Side-chain swaps in a minibinder against a DUF2835 protein

The surface covered by the binder lay on a DUF2835 domain-containing protein from Alteromonadaceae. It comprised a helix bearing acidic and aromatic side chains, strands that mixed hydrophobic and polar residues, and the adjoining loops.

Target sequence: MKAYFFRLNLAYDECIHFYHASTPHALLMAESGERVQVPAYTLRPFIGHTGIQGRFRLLTDENNKIQSFERVG

Starting sequence of the 83-residue minibinder: SNELPREENDDTITQKKLRDMLAEVLDVGREVGVEGDPEYRRRVADARRLIARARTVSSLYIAYQITKQLLEELKRRRAAQQQ

Predicted structure:
Amino acid sequence: MKAYFFRLNLAYDECIHFYHASTPHALLMAESGERVQVPAYTLRPFIGHTGIQGRFRLLTDENNKIQSFERVG
Amino acid sequence: SNELPREENDDTITQKKLRDMLAEVLDVGREVGVEGDPEYRRRVADARRLIARARTVSSLYIAYQITKQLLEELKRRRAAQQQ
Repeated sequence: MKAYFFRLNLAYDECIHFYHASTPHALLMAESGERVQVPAYTLRPFIGHTGIQGRFRLLTDENNKIQSFERVG
Repeated sequence: SNELPREENDDTITQKKLRDMLAEVLDVGREVGVEGDPEYRRRVADARRLIARARTVSSLYIAYQITKQLLEELKRRRAAQQQ
């Protein structure tokens, strides 16, 4: 089990691209400095009318399958 | 490939890098003849807006992703035209 932490601050017009079929993943920079592709459908529940703001934790198993993605701050 | 720690060297996404990439998008778009295509124009406008407004690490990376996707698609179209 590996954890990635992201501090996200995206306006709504930056998030609308995650609804396009041509953008199935978002490329995010983790706090560790790692680049992680996160499926767009995973981010969509957190897209509000002002976009996405907060600190998020991604948990993956040893095969890099997503176990959870949660707001933690 | 997997986004895990591959790009430790000069892969920091900056405003300059994004503007240079957008310039390349415009050059390749002209070269392949898509400047009048409504979809191309929408994607350029999206990229331009994302770049102009990017203020945070997350917003810089999204601008990069969208712009690079467009550039790579245009390069594939160019290669197909040069067959």

All structures were computer models, and each effect on binding was predicted from a score given to the modelled interface, with nothing measured. Each variant carried one swap in the binder and was compared with the parent sequence, meaning the best design up to that point.

Arg42Ser shortened a charged side chain in the binder's second helix. The starting design could not be placed reliably on the target, so Arg42 had no assignable contacts. By the score, the variant was level with the parent sequence, and it was not kept. Its placement remained uncertain.

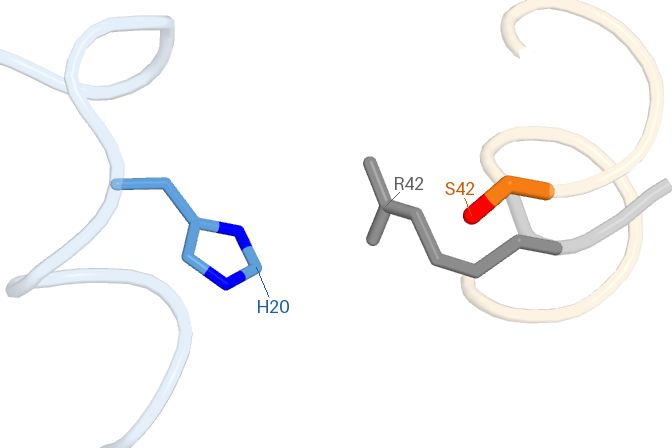
Arg42Ser near target His20, with the old side chain in gray, the new one in orange and the target in blue. Here and below, any dashes link polar atoms that lie close in one sampled model; the text counts only contacts that most of the models share.

In the third helix, Tyr61Lys exchanged an aromatic ring, whose partners were likewise undefined, for a flexible, positively charged chain. This variant was inferior by the score and was dropped. It too lacked a dependable binding mode, so no contact could explain the decline.

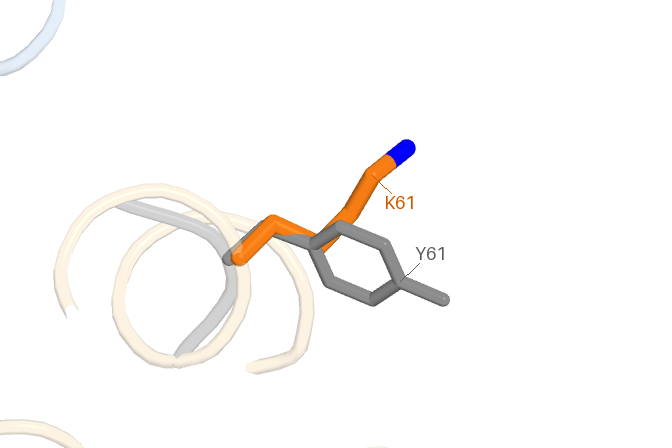
Tyr61Lys, with the old binder laid onto the new pose and no target residue close enough to be drawn.

Ser59Leu put a larger, hydrophobic group on the same helix, in place of a serine with no established contacts. The score judged it inferior, and serine stayed. The complex was still too uncertain to supply a reason.

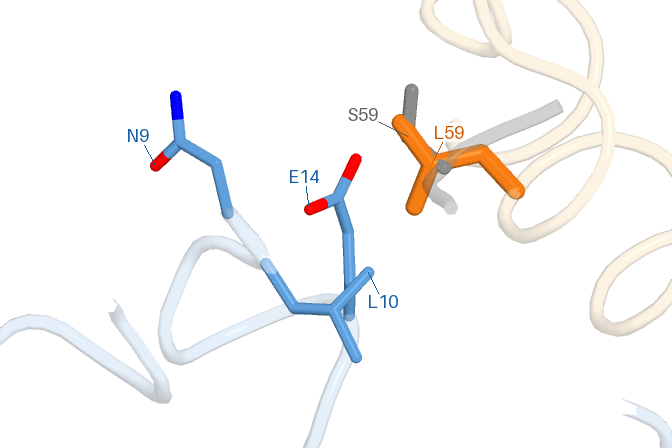
Ser59Leu beside target Asn9, Leu10 and Glu14.

Ile62Phe replaced a branched aliphatic side chain, also without known partners, with an aromatic ring. The result was inferior to the parent sequence and was discarded. Added hydrophobic bulk had not settled the binder in any one position.

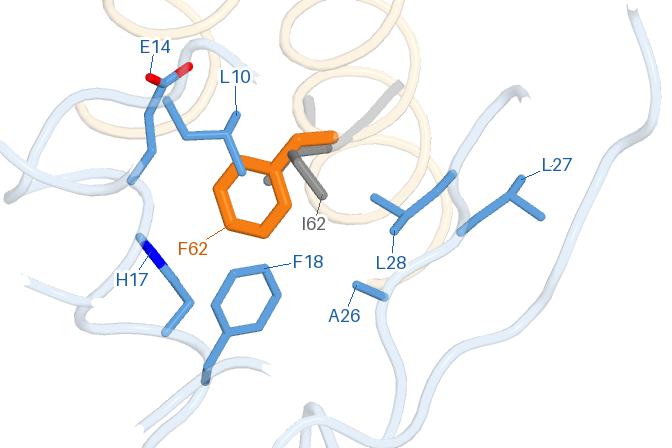
Ile62Phe among target Leu10, Glu14, His17, Phe18 and Leu27.

Ser58Ala removed a hydroxyl from the third helix, at a position whose contacts could not be read in the starting model. This variant was far superior by the score and became the parent sequence. The binder now adopted a well-defined position, with Ala58 resting against target Leu10 and making a backbone-to-backbone hydrogen bond with target Leu27. Alanine favors helices more than serine does and has no polar group to bury against a leucine; either property may have helped seat the helix.

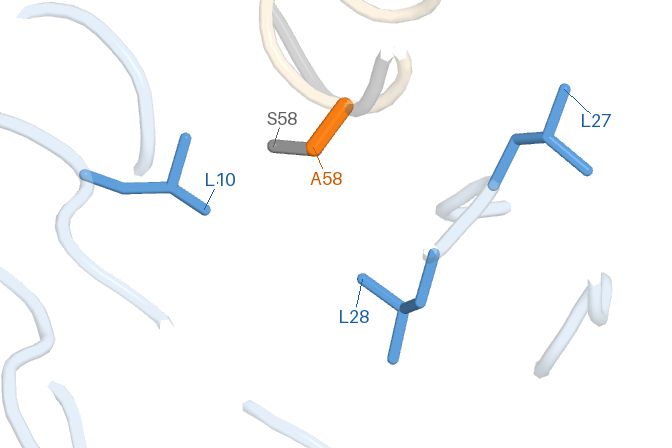
Ser58Ala near target Leu10, Leu27 and Leu28, with the old binder laid onto the new pose.

Gln69Ser shortened a residue that had lain against target Ser22 and hydrogen-bonded to its backbone. The swap proved superior and was carried forward. Ser69 still touched Ser22, though without the hydrogen bond, and binder Asn2, Glu3 and Leu4 lost their respective contacts with target Tyr41, Lys65 and Leu58. A short side chain may have fitted more easily beside the target loop, but the contacts alone did not explain the gain.

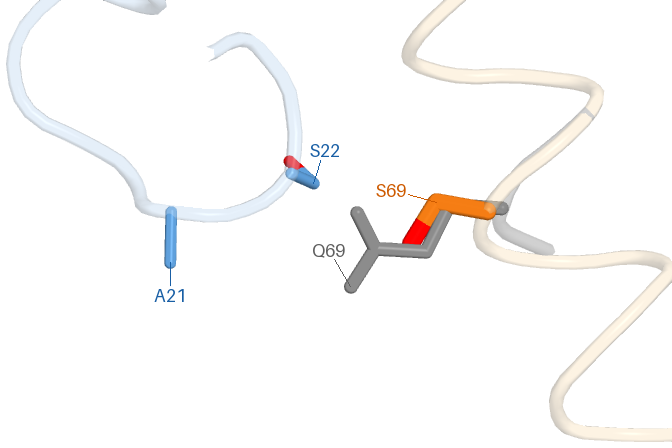
Gln69Ser next to target Ala21 and Ser22.

Leu4Tyr altered the binder's N-terminal loop, where leucine had nestled against target Val36, Val38, Asn64 and Ile66 and shared a backbone hydrogen bond with Asn64. The score was essentially unchanged, so leucine remained. Tyrosine touched only Asn64. That so much contact could go at no apparent cost suggested that this arrangement of the loop contributed little.

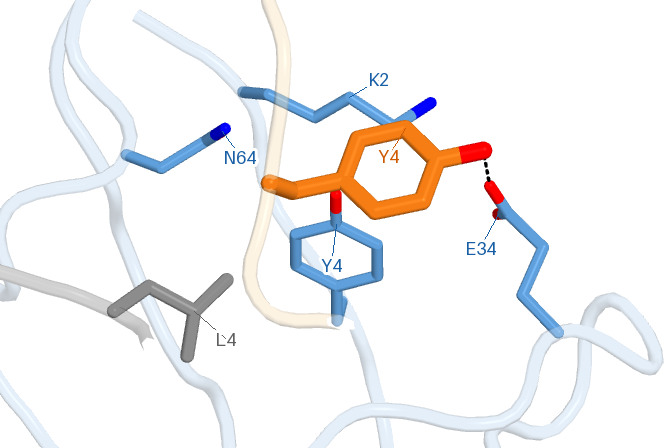
Leu4Tyr near target Lys2, Tyr4, Glu34 and Asn64, with the old binder laid onto the new pose.

Ile66Val trimmed one carbon from a third-helix residue in contact with target His17 and Thr23. By the score the variant was superior, and it became the parent sequence. Val66 retained only the His17 contact, while binder Ile62 gained one with target Leu10. The smaller side chain probably let the helix settle more snugly one turn away.

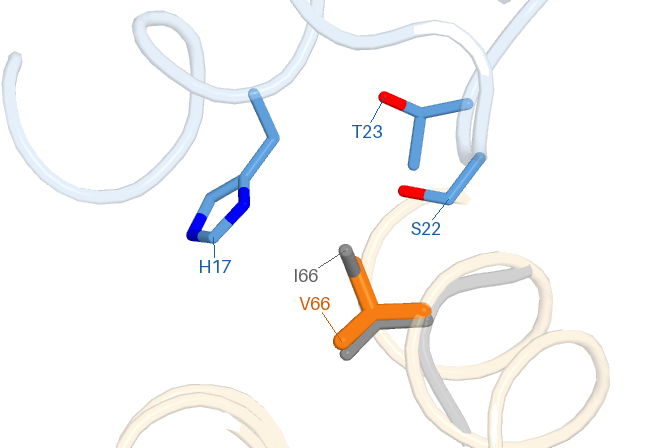
Ile66Val beside target His17, Ser22 and Thr23.

At the same position, Val66Asn substituted a polar amide for the hydrocarbon that leaned on target His17. It was far inferior, and valine was retained. The binder could no longer be placed with confidence. Since asparagine is close to valine in size, and both valine and isoleucine had supported a defined complex, the position appeared to need a nonpolar surface.

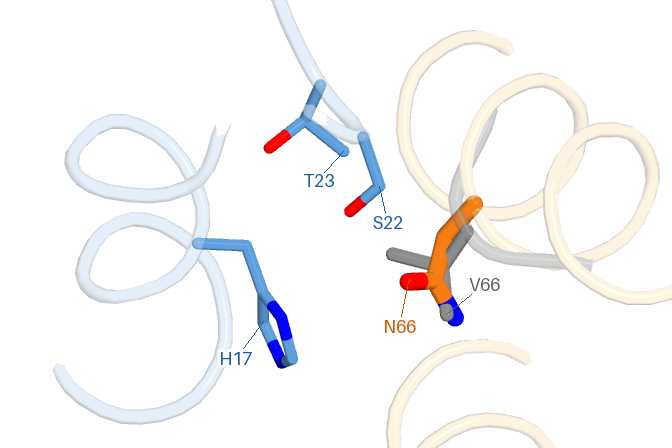
Val66Asn near target His17, Ser22 and Thr23, with the variant laid onto the earlier design's pose.

Glu8Val changed a residue of the N-terminal loop that had only grazed target Arg35. The variant scored as superior and was adopted. Val8 lay against target Leu27 and formed a backbone-to-backbone hydrogen bond with Arg35. Nearby, binder Asn2 gained a backbone hydrogen bond to target His25, and binder Pro5 left target Gln37 while picking up Thr60 and Ile66. Valine favors an extended backbone, which plausibly helped the loop pair with the target strand and outweighed any loose attraction between glutamate and arginine.

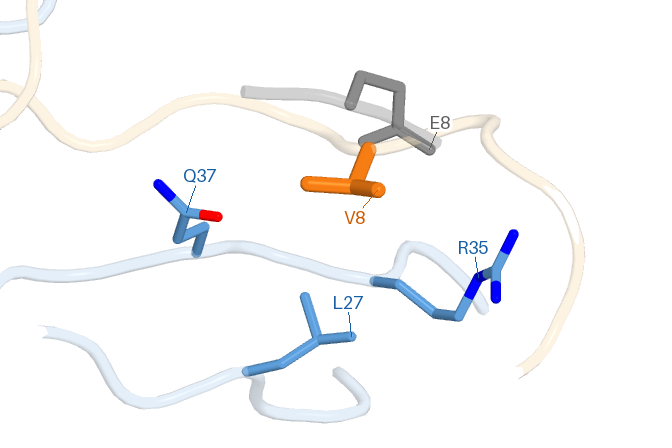
Glu8Val with target Leu27, Arg35 and Gln37.

Ser59Tyr introduced a large ring where serine had made only glancing contact with target Leu10 and Glu14. The score rated it far inferior, and it was rejected. The model lost its defined binding mode. Leucine had also fared poorly here, in the starting sequence, so there was probably little room for a bulky residue.

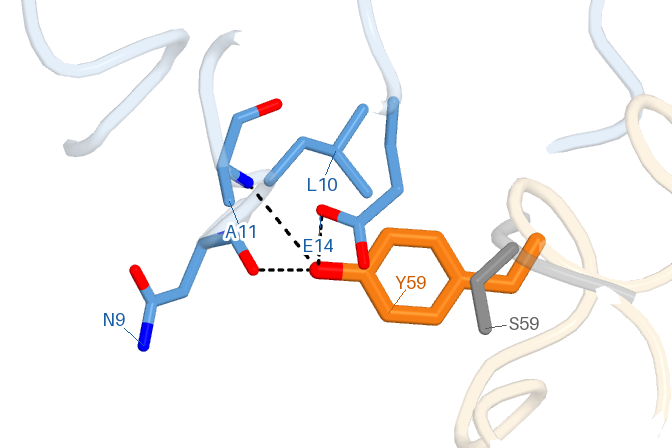
Ser59Tyr beside target Asn9, Leu10, Ala11 and Glu14.

Glu3Arg reversed the charge of a loop residue that had brushed target Pro39 and Tyr41. It was neither superior nor inferior, and the parent sequence stood. Arg3 made a backbone hydrogen bond to Tyr41, and binder Pro5 reached Pro39. Such contacts, close to a presumably mobile chain end, seemed to count for little.

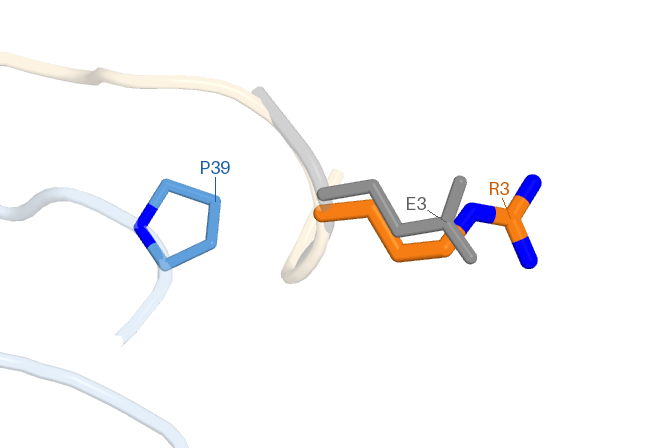
Glu3Arg near target Pro39.

Tyr61His placed a smaller ring where tyrosine had covered target His25, Ala26 and Leu27 and hydrogen-bonded to Gln37. The two sequences scored about alike, and tyrosine stayed. Histidine kept only the His25 and Leu27 contacts, and binder Val57 parted from target Arg35. A ring over His25 and Leu27 may have been what mattered, consistent with the poorer result for lysine, although that was tested in a different parent sequence.

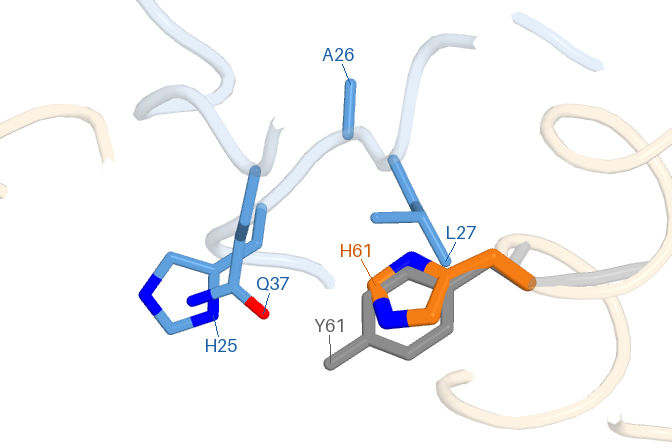
Tyr61His against target His25, Ala26, Leu27 and Gln37.

Leu50Tyr enlarged a second-helix residue that had rested on Glu14 and His17 of the target helix. This variant was far inferior by the score and was set aside. Tyrosine touched His17 and hydrogen-bonded to it, but no longer met Glu14. Binder Asn2 also lost its hydrogen bond to target His25, while binder Gln65 and Ser69 lost their packing against target His25 and Ser22, respectively. The ring had probably shifted the binder, at a cost that one new hydrogen bond could not repay.

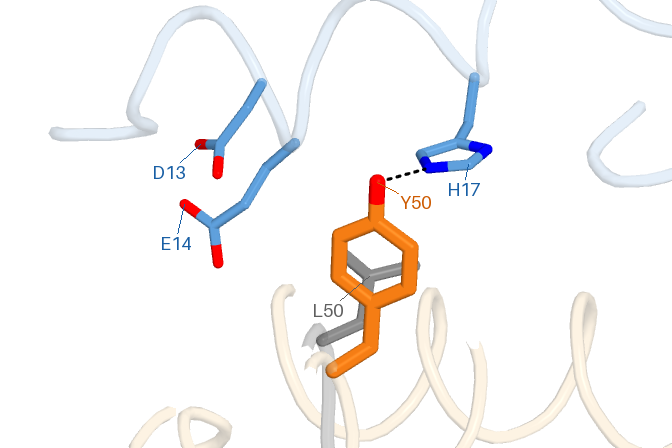
Leu50Tyr beside target Asp13, Glu14 and His17.

Arg49Asn replaced the neighboring arginine, which had no consistent partner on the target. The score hardly moved, and the swap was not kept. Asn49 formed a hydrogen bond to target Asp13. Bonds at the rim of an interface compete with water, which could explain why this one brought no benefit.

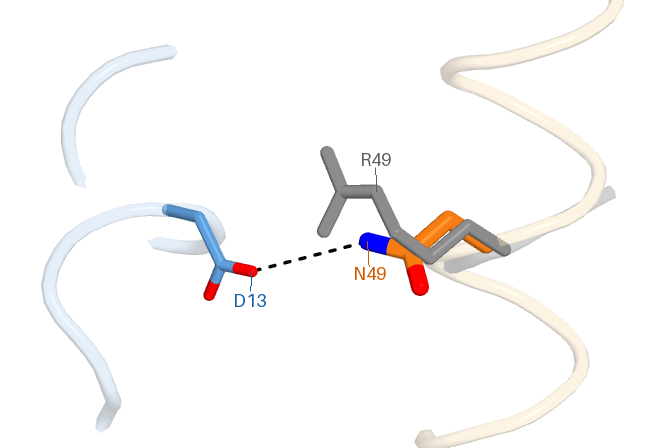
Arg49Asn near target Asp13.

Glu3Ala removed the acidic group that had lain loosely by target Pro39 and Tyr41. The variant was on a par with the parent sequence, which was retained. Ala3 made slight contact with Pro39, and binder Pro5 again came to rest on that residue. With acidic, basic and small neutral residues scoring alike, the side chain at position 3 appeared unimportant.

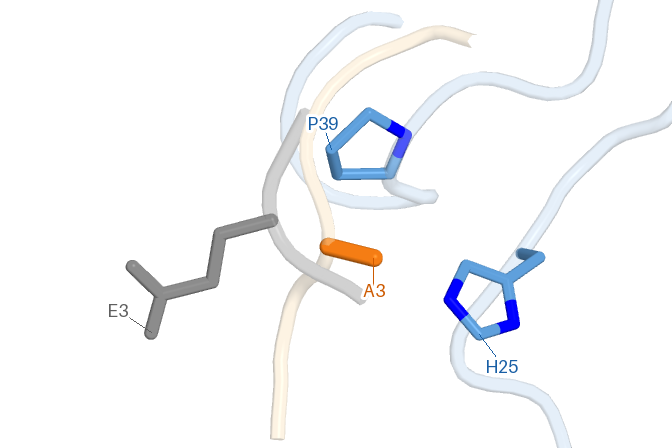
Glu3Ala near target His25 and Pro39.

The best design of the series combined Ser58Ala, Gln69Ser, Ile66Val and Glu8Val. It was far superior to the starting sequence by the score, and its interface was predicted with confidence.

Its sequence was: SNELPREVNDDTITQKKLRDMLAEVLDVGREVGVEGDPEYRRRVADARRLIARARTVASLYIAYQVTKSLLEELKRRRAAQQQ

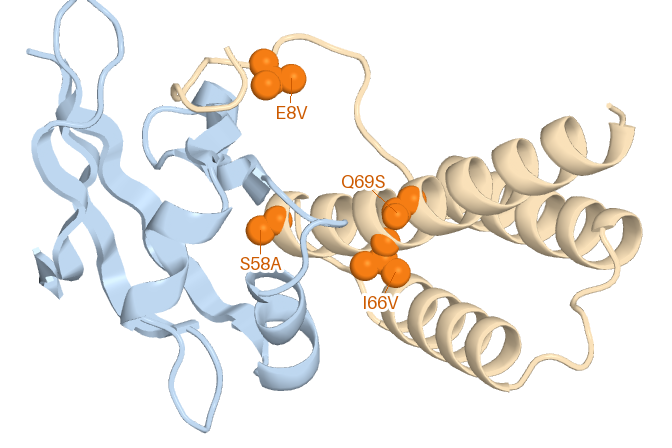
The whole final complex, with the target in pale blue, the binder in pale orange and the side chains that differ from the start as orange spheres.

For this target, the predictions favored a closely fitting third helix with compact nonpolar side chains: Ala58 on target Leu10, Val66 on target His17, and Ile62 between them on target Leu10, Glu14, His17 and Phe18. Binder Val57 and a ring at position 61, either tyrosine or histidine, covered the strand around target Leu27, while binder Leu50 lay on the target helix. Polar residues suited the region from target Ser22 to His25, which was met by binder Gln65 and a short serine at 69.

In the binder's N-terminal loop, the predictions favored valine at 8. The backbones of Arg6 and Val8 paired with target Gln37 and Arg35, Pro5 sat against target Val38, Leu58, Thr60 and Ile66, and Glu7 formed a salt bridge with target Lys2, although binder positions 5 to 7 were never varied. The swaps at binder positions 3, 4, 42 and 49 made little difference. The choices to avoid, by these predictions, were bulky residues at 59, aromatic rings at 50 and probably 62, lysine at 61, and polar side chains at 58 and 66.